# Editing a minibinder against a Sphingomonas DUF3617 protein

The target is a DUF3617 domain-containing protein from Sphingomonas.

Target sequence: MRATIVLAATALALAGCQSAAEKHAAETGEIDVTNAKTDEVTGLIKAASAKTAVQPGLWKATLTIDAVDVGPGADNARQLEIAKGLERDATECRTAEQLKPFDIDRLEKAAGECTFIRYVAKGGKVDARIQCSKPNAPVTTIEIAGTTGATGFDVTTQNTTGVAGRPGYSLVKMRSTGSRVGECPVQAKG

Starting binder sequence: MKKFIFNITSIVLPFVHSFDYSEFEDKLEEIIEKYKKSGEDEEQLFRLLENIILSMFIQFDFDEQ

Here is the predicted structure of the unmutated complex.
Amino acid sequence: MRATIVLAATALALAGCQSAAEKHAAETGEIDVTNAKTDEVTGLIKAASAKTAVQPGLWKATLTIDAVDVGPGADNARQLEIAKGLERDATECRTAEQLKPFDIDRLEKAAGECTFIRYVAKGGKVDARIQCSKPNAPVTTIEIAGTTGATGFDVTTQNTTGVAGRPGYSLVKMRSTGSRVGECPVQAKG
Amino acid sequence: MKKFIFNITSIVLPFVHSFDYSEFEDKLEEIIEKYKKSGEDEEQLFRLLENIILSMFIQFDFDEQ
């Protein structure tokens, strides 16, 4: 229907016309935006997904909690020790059905309306800064940096809620690393 | 306590396929009980745990795309 775009240009532009940035993302897997809203970034991530998807299979992954801060007057070393009880080191089967684009709608349900101050993904490197807020709640600032690829990742996140010295403040820094180590184990049925 | 955990995990759970929700809840309960026995501020604990849960969701959601 390329030759008859006269009708489609008006209606399809309103219903889901692919932006130039989405076309670039689909062709290269690359995203580089600032001050973007959830709908824009969701579209870019979906467009890029065929070029950026991790490979299904057996993965070894770790999650470490590298820093916590719950404010002045807290014993933050003790808080970190407590938090490290939630660190993970696991080998897990990841199927194609489990590997889905970053679900920003779900992020917004958890953290409130988000603005992507920066979202850069290219050359296997990621660098993002996201601010989310709910009415009458402290602002959440999420910073993501690291590397991703079909068979490995090494990603650090820092999540800051509120402002140091005020009620509701907290900061958590995590690092996750993973690598694909083979095929998923064959259980008797598959 | 479980109500708090269920609220945030119900938002994230449908996407986390490699994450054993029951095991995670058990681990959180264990930490909470130990923390209460030490006499620490429960509100501070809840702030920390809420941030950790959100952070883990973001980390897993991002890493698995």

Every structure and binding outcome here is a prediction, with no laboratory measurement behind it.

## Trial 1: L28→H, E40→G, L49→V

Binder L28 rests on target L86, while E40 grazes target R78 and Q79, and L49 grazes L86. What happens with L28→H, E40→G and L49→V?

Result: Computed binding goes down, so the starting design remains the parent, the best design so far. H28 still meets L86, but G40 and V49 make no steady contact. A less hydrophobic surface around L86 may contribute.

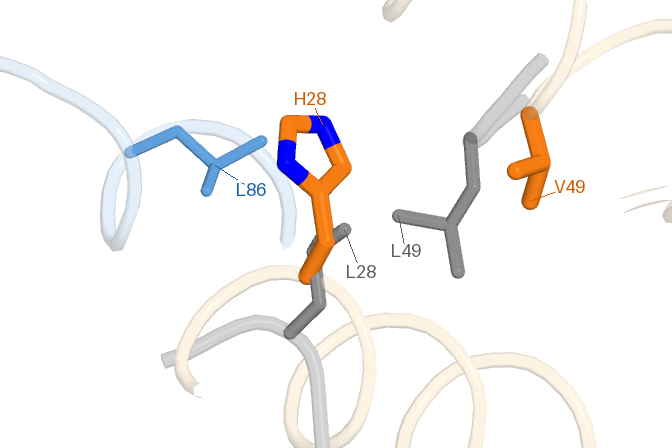
L28→H and L49→V beside target L86, with old side chains gray, new ones orange and target residues blue. Dashes in these pictures mark polar contacts in a single prediction; some don't hold up in repeat predictions, and the text doesn't count them.

## Trial 2: P14→L, D61→Q

Binder P14 has no steady contact, while D61 lies against target F102 and D103 and hydrogen-bonds to the D103 backbone. How do P14→L and D61→Q fare?

Result: The variant is predicted to bind more tightly and becomes the parent. L14 touches target A110, and its backbone hydrogen-bonds to R106. Q61 keeps the D103 backbone bond. Removing a helix-disrupting proline could help, as could removing a negative charge beside D103.

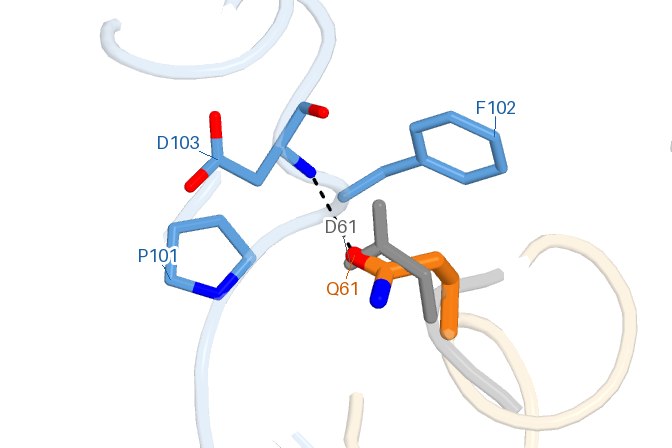
D61→Q near target P101, F102 and D103.

## Trial 3: D63→E, Q65→M

Binder D63 forms a salt bridge with target R94 and touches F153. Q65 touches target P101 and shares a backbone hydrogen bond with V54. What comes of D63→E and Q65→M?

Result: Computed binding is about level, and the parent stays. E63 adds a salt bridge to target R88, while M65 keeps the backbone bond and trades P101 for F102. Exposed salt bridges often add little, because water competes for the charges.

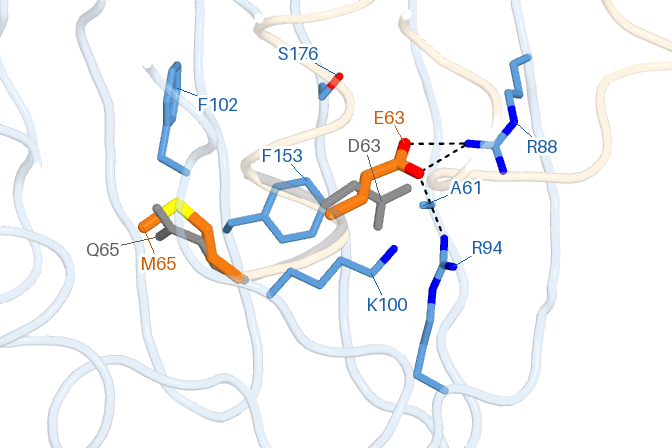
D63→E and Q65→M near target R88, R94, F102 and F153.

## Trial 4: S18→N, Y21→M, F62→E

Binder S18 hydrogen-bonds to target K100 and R106, Y21 has no steady contact, and F62 sits among target F102, V126, I144, T148 and V155. Where do S18→N, Y21→M and F62→E lead?

Result: The variant ranks far lower and is dropped. It cannot be placed reliably on the target, so its contacts are unknown. Burying a charge in the hydrophobic pocket around binder position 62 is the likeliest cause.

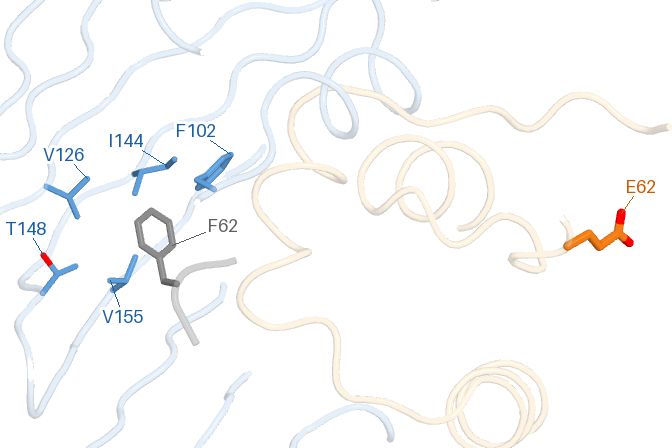
F62→E, laid onto the parent's pose, among target F102, V126, I144, T148 and V155.

## Trial 5: S18→G, E40→Q

Binder S18 bonds to target K100 and R106, and E40 only brushes target Q79. What is the effect of S18→G and E40→Q?

Result: Predicted binding hardly moves, and the parent is kept. G18 loses the serine's bonds, while Q40 grazes target V70 and Q79. Those bonds therefore look dispensable.

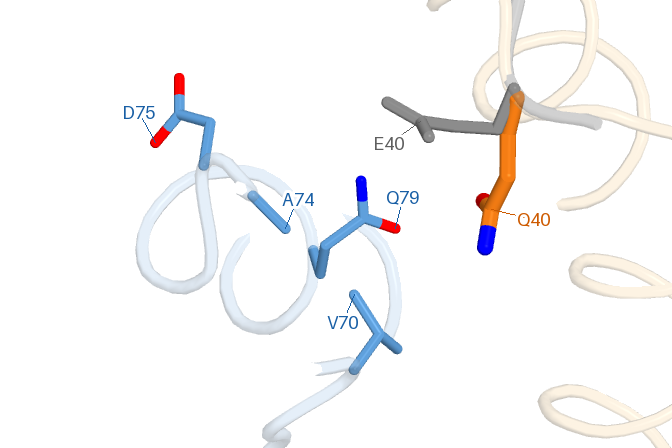
E40→Q near target V70 and Q79.

## Trial 6: F24→M, E50→D

Binder F24 leans on target L86, and E50 forms a salt bridge with target K134. How does the design respond to F24→M and E50→D?

Result: It is expected to be a much weaker binder and is set aside. Neither new residue holds a steady contact. Aspartate is probably too short to reach K134, and flexible methionine may cover L86 less well than a ring.

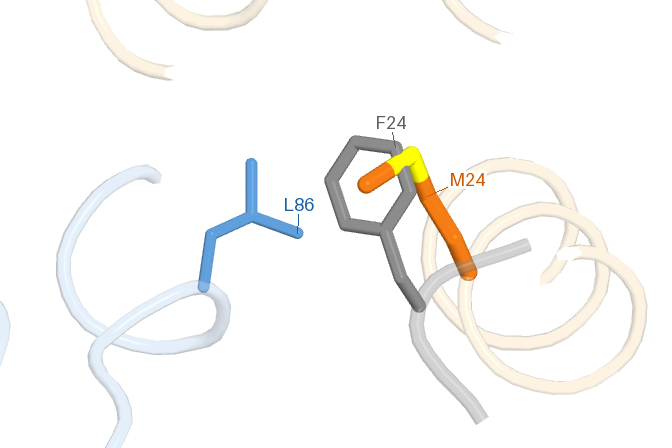
F24→M beside target L86.

## Trial 7: R47→N, I58→L

Binder R47 lies along target P138 and G168, and I58 nestles among target F102, L107, I142 and I144. What do R47→N and I58→L do?

Result: Computed binding goes down sharply, so the parent stands. N47 has no steady contact, and L58 keeps L107 and I142 but loses F102 and I144. Leucine branches farther from the backbone than isoleucine and may fit this pocket poorly despite its equal size.

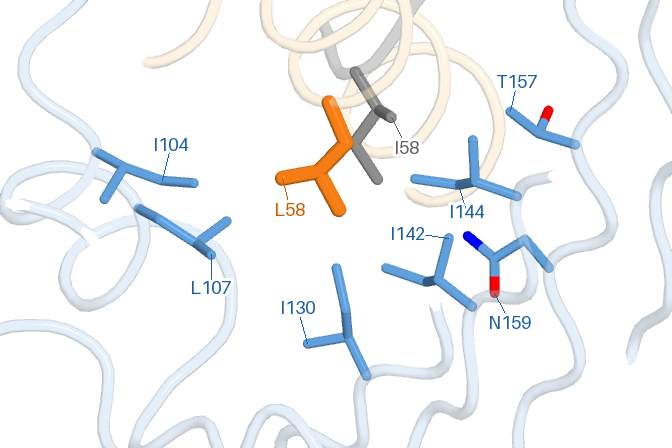
I58→L among target L107, I142 and I144.

## Trial 8: L14→F, I58→L, E64→D

Binder L14 meets target R106 and A110, and I58 occupies the pocket by target I144. E64 holds target K100 through a backbone bond and a salt bridge. What follows from L14→F, I58→L and E64→D?

Result: This combination ranks far lower and is discarded. F14 touches only R106, D64 abandons K100 for a salt bridge with target R94, and L58 again misses F102 and I144. The repeat casts suspicion on I58→L, though neither trial isolates it.

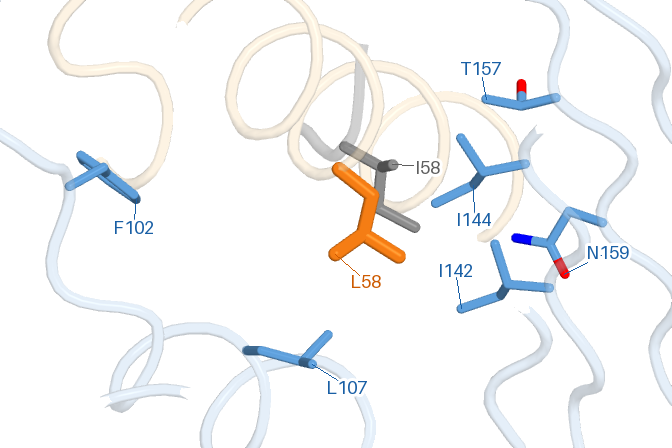
I58→L with target F102, L107, I142 and I144.

## Trial 9: L54→Y, M56→T, F57→S

Binder L54 touches target A111, M56 touches target L63, L86 and M174, and F57 touches target R106 and L107. How do L54→Y, M56→T and F57→S turn out?

Result: The edits are computed to be highly unfavorable and are not kept. No dependable binding arrangement emerges. Small polar side chains at 56 and 57 probably remove hydrophobic contact, and tyrosine may crowd position 54.

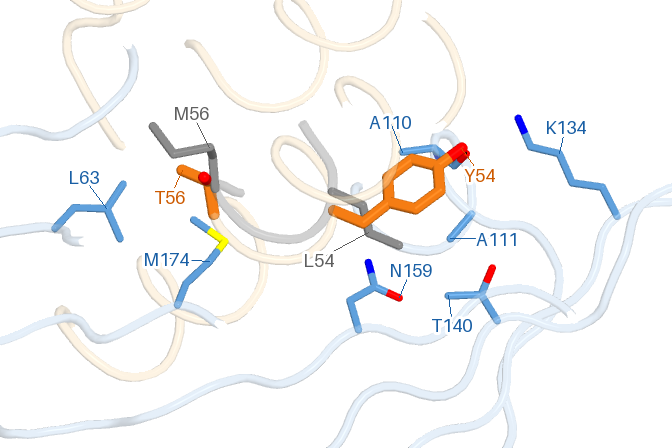
L54→Y and M56→T near target L63, A111 and M174.

## Trial 10: I31→E, S38→T, L48→E

Binder I31 covers target I82 and L86, S38 has no steady contact, and L48 meets target V68, V70 and Q79. What should we expect of I31→E, S38→T and L48→E?

Result: The variant is predicted to bind far more weakly, leaving the parent in place. The binder shifts, and E31 and T38 make no steady contact. E48 hydrogen-bonds to Q79 but loses V68. These largely nonpolar patches seem ill suited to acids.

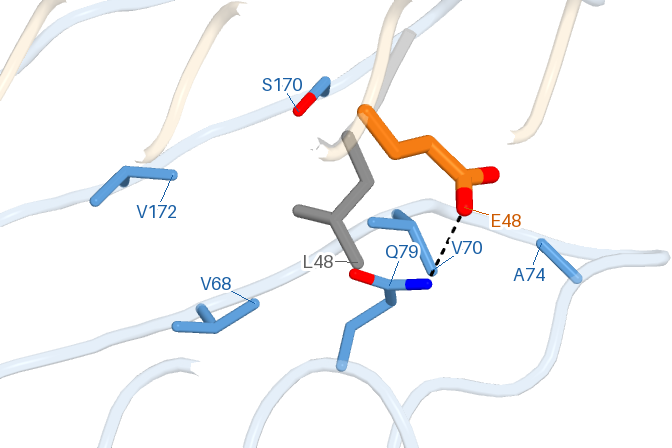
L48→E near target V68, V70 and Q79.

## Trial 11: F15→R, Y35→I, F62→Y

Binder F15 skims target R106. Y35 touches target Q79 and I82 and bonds to the Q79 and A83 backbones, while F62 fills its hydrophobic pocket. What do F15→R, Y35→I and F62→Y change?

Result: The design ranks about the same, and the parent continues. R15 stays peripheral, I35 keeps only I82, and Y62 retains its pocket contacts except target V126. The pocket apparently tolerates another uncharged ring.

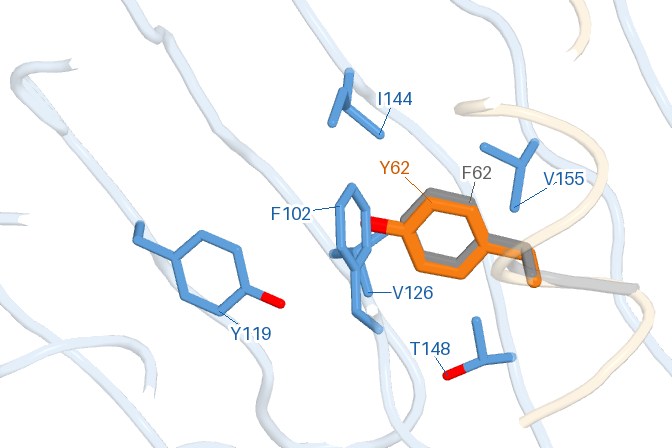
F62→Y among target F102, V126, I144, T148 and V155.

## Trial 12: E40→M, Q59→I, E64→Y

Binder E40 brushes target Q79, and E64 pairs with target K100. Q59 hydrogen-bonds to target V155, T157, M174 and S176. What is the outcome of E40→M, Q59→I and E64→Y?

Result: Computed binding goes up, and this becomes the parent. M40 settles against Q79. I59 gives up the hydrogen bonds but lies against the same strands. Y64 keeps the K100 backbone bond, touches target R94 and L99, and bonds to E92. Nonpolar contact may outweigh the lost bonds, since burying polar groups means stripping away their water, but no edit can be credited alone.

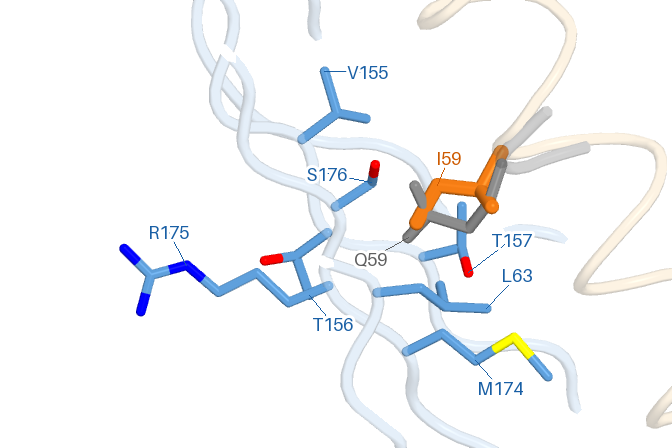
Q59→I against target V155, T157, M174, R175 and S176.

## Trial 13: Q44→D, S55→A

Binder Q44 touches target V70 and bonds to the G168 and Y169 backbones. S55 bonds to target N159 and touches M174. Where do Q44→D and S55→A leave the design?

Result: Predicted binding is essentially unchanged, so the parent is retained. D44 loses contact, while A55 fits against N159 and M174. The original hydrogen bonds appear to add little, or alanine's fit offsets their loss.

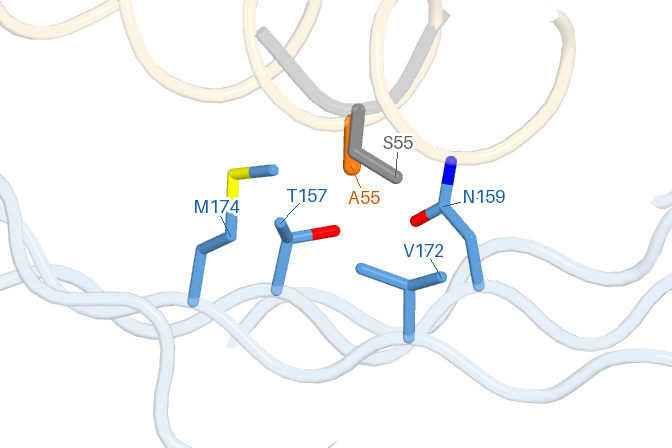
S55→A near target N159 and M174.

## Trial 14: S18→E, M56→E, D63→P

Binder S18 now only grazes target R106, and M56 rests on target M174. D63 touches target F153 and bonds to S176 and, through its backbone, R94. What happens with S18→E, M56→E and D63→P?

Result: The variant ranks far lower and is dropped, with no trustworthy placement on the target. Position 56 has again lost a hydrophobic side chain, and proline could distort the binder's helix at 63. Either might explain the fall.

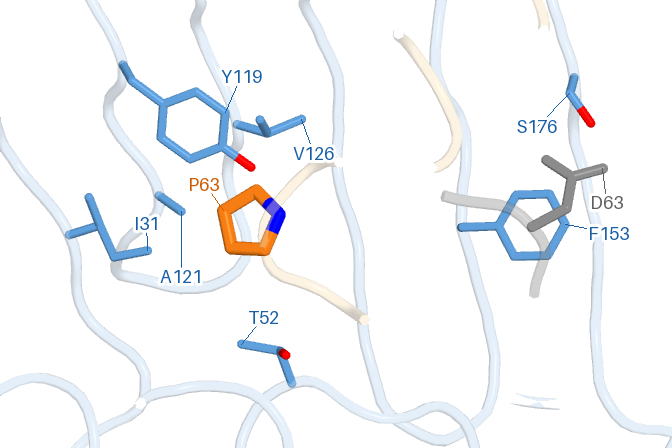
D63→P, laid onto the parent's pose, near target F153 and S176.

## Trial 15: I58→Q, Y64→D

Binder I58 contacts target L107, I142 and I144, while Y64 engages target E92, R94, L99 and K100. How do I58→Q and Y64→D compare with the parent?

Result: A weaker binder is expected, and the parent holds. Q58 exchanges its hydrophobic contacts for a bond to target N159, and D64 merely skims target Q98. As in trial 8, aspartate at 64 lacks the K100 backbone bond, so both edits are suspects.

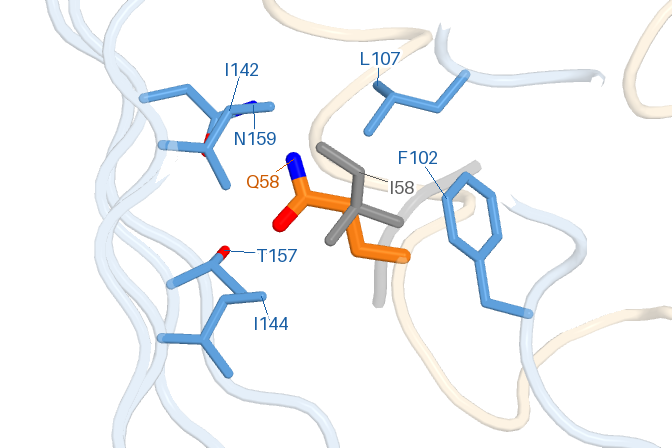
I58→Q near target L107, I142, I144 and N159.

## Trial 16: N51→V, I59→M, F60→A

Binder N51 hydrogen-bonds to target N159 and S170, I59 lies on the strands around target T157 and M174, and F60 grazes target L63. What comes of N51→V, I59→M and F60→A?

Result: Computed binding goes down steeply, and the edits are left behind. V51 touches target N159 and V172 without hydrogen bonds, M59 trades target V155 for L63, and A60 grazes target F102. Losing the asparagine's bonds is a plausible cause, though not an isolated one.

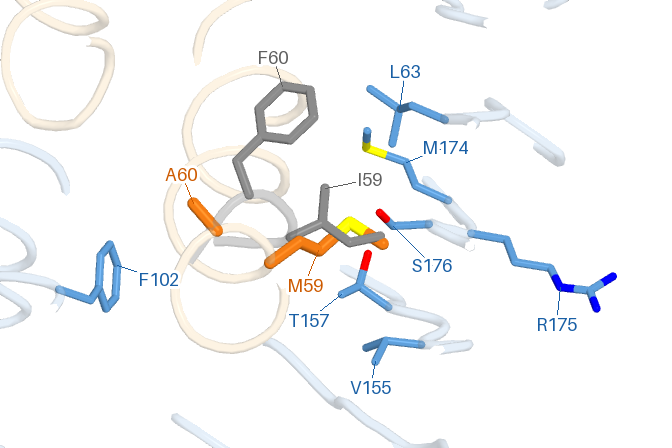
I59→M and F60→A near target L63, F102, T157 and M174.

## Trial 17: F57→L, F62→V, Y64→R

Binder F57 touches target R106 and L107, F62 contacts target F102, V126, I144 and V155, and Y64 hydrogen-bonds to target E92. How do F57→L, F62→V and Y64→R fare?

Result: The variant is predicted to bind more tightly and becomes the parent. L57 keeps R106, and V62 loses only V126. R64 preserves the backbone bond to target K100 and forms a salt bridge with E92, despite the like charges of target R88 and R94 nearby. That bridge may help, but the contacts do not fully explain the gain.

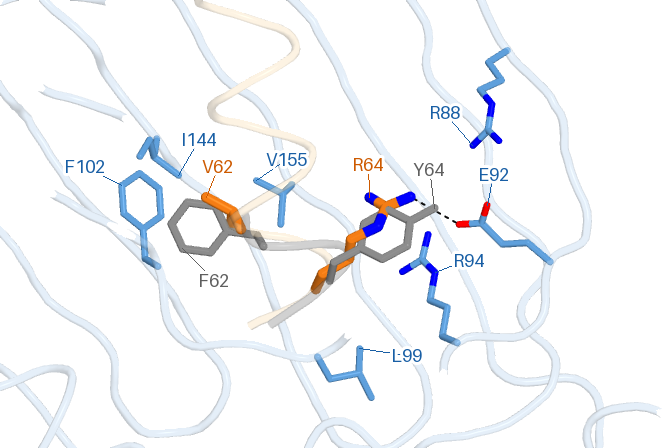
F62→V and Y64→R near target R88, E92, R94, F102, I144 and V155.

## The resulting design

The design from trial 17 is the overall best and ranks far higher than the start, with a confidently predicted interface. It carries P14→L, E40→M, F57→L, Q59→I, D61→Q, F62→V and E64→R.

Final binder sequence: MKKFIFNITSIVLLFVHSFDYSEFEDKLEEIIEKYKKSGMDEEQLFRLLENIILSMLIIFQVDRQ

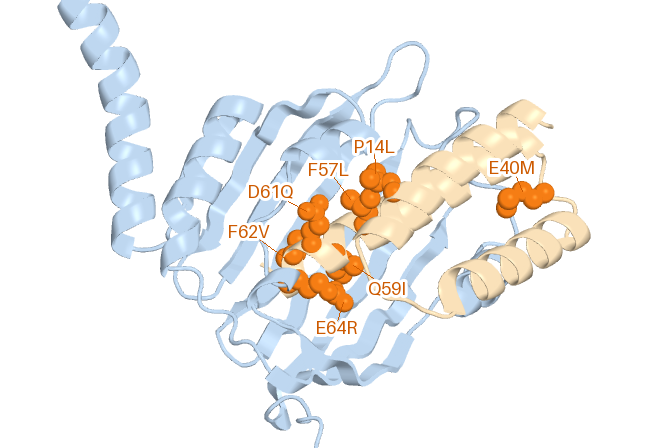
The final complex, with the target pale blue, the binder pale orange and side chains that differ from the start as orange spheres.

## What this target wants from a binder

The binder's third helix carries most of the modelled interface. The predictions favor isoleucine at 58, against target F102, L107, I142 and I144, and an uncharged, largely hydrophobic residue at 62, where valine, phenylalanine and tyrosine all serve. They also favor nonpolar side chains at binder 48, 54, 56, 57 and 59, with F24, L28 and I31 covering target L86 and its neighbors.

Among polar contacts, the predictions favor keeping binder N51 bonded to target N159 and S170, and E50 paired with target K134. Binder 61 suits glutamine, and 64 suits a long side chain that reaches target E92 while the backbone holds K100. The hydrogen bonds of binder 18, 44 and 55 appear optional.

Designs rank lower when they carry acids at binder 31, 48, 56 or 62, leucine or glutamine at 58, proline at 63, or aspartate at 64. Because every trial combines edits, these preferences are inferences from the overall pattern.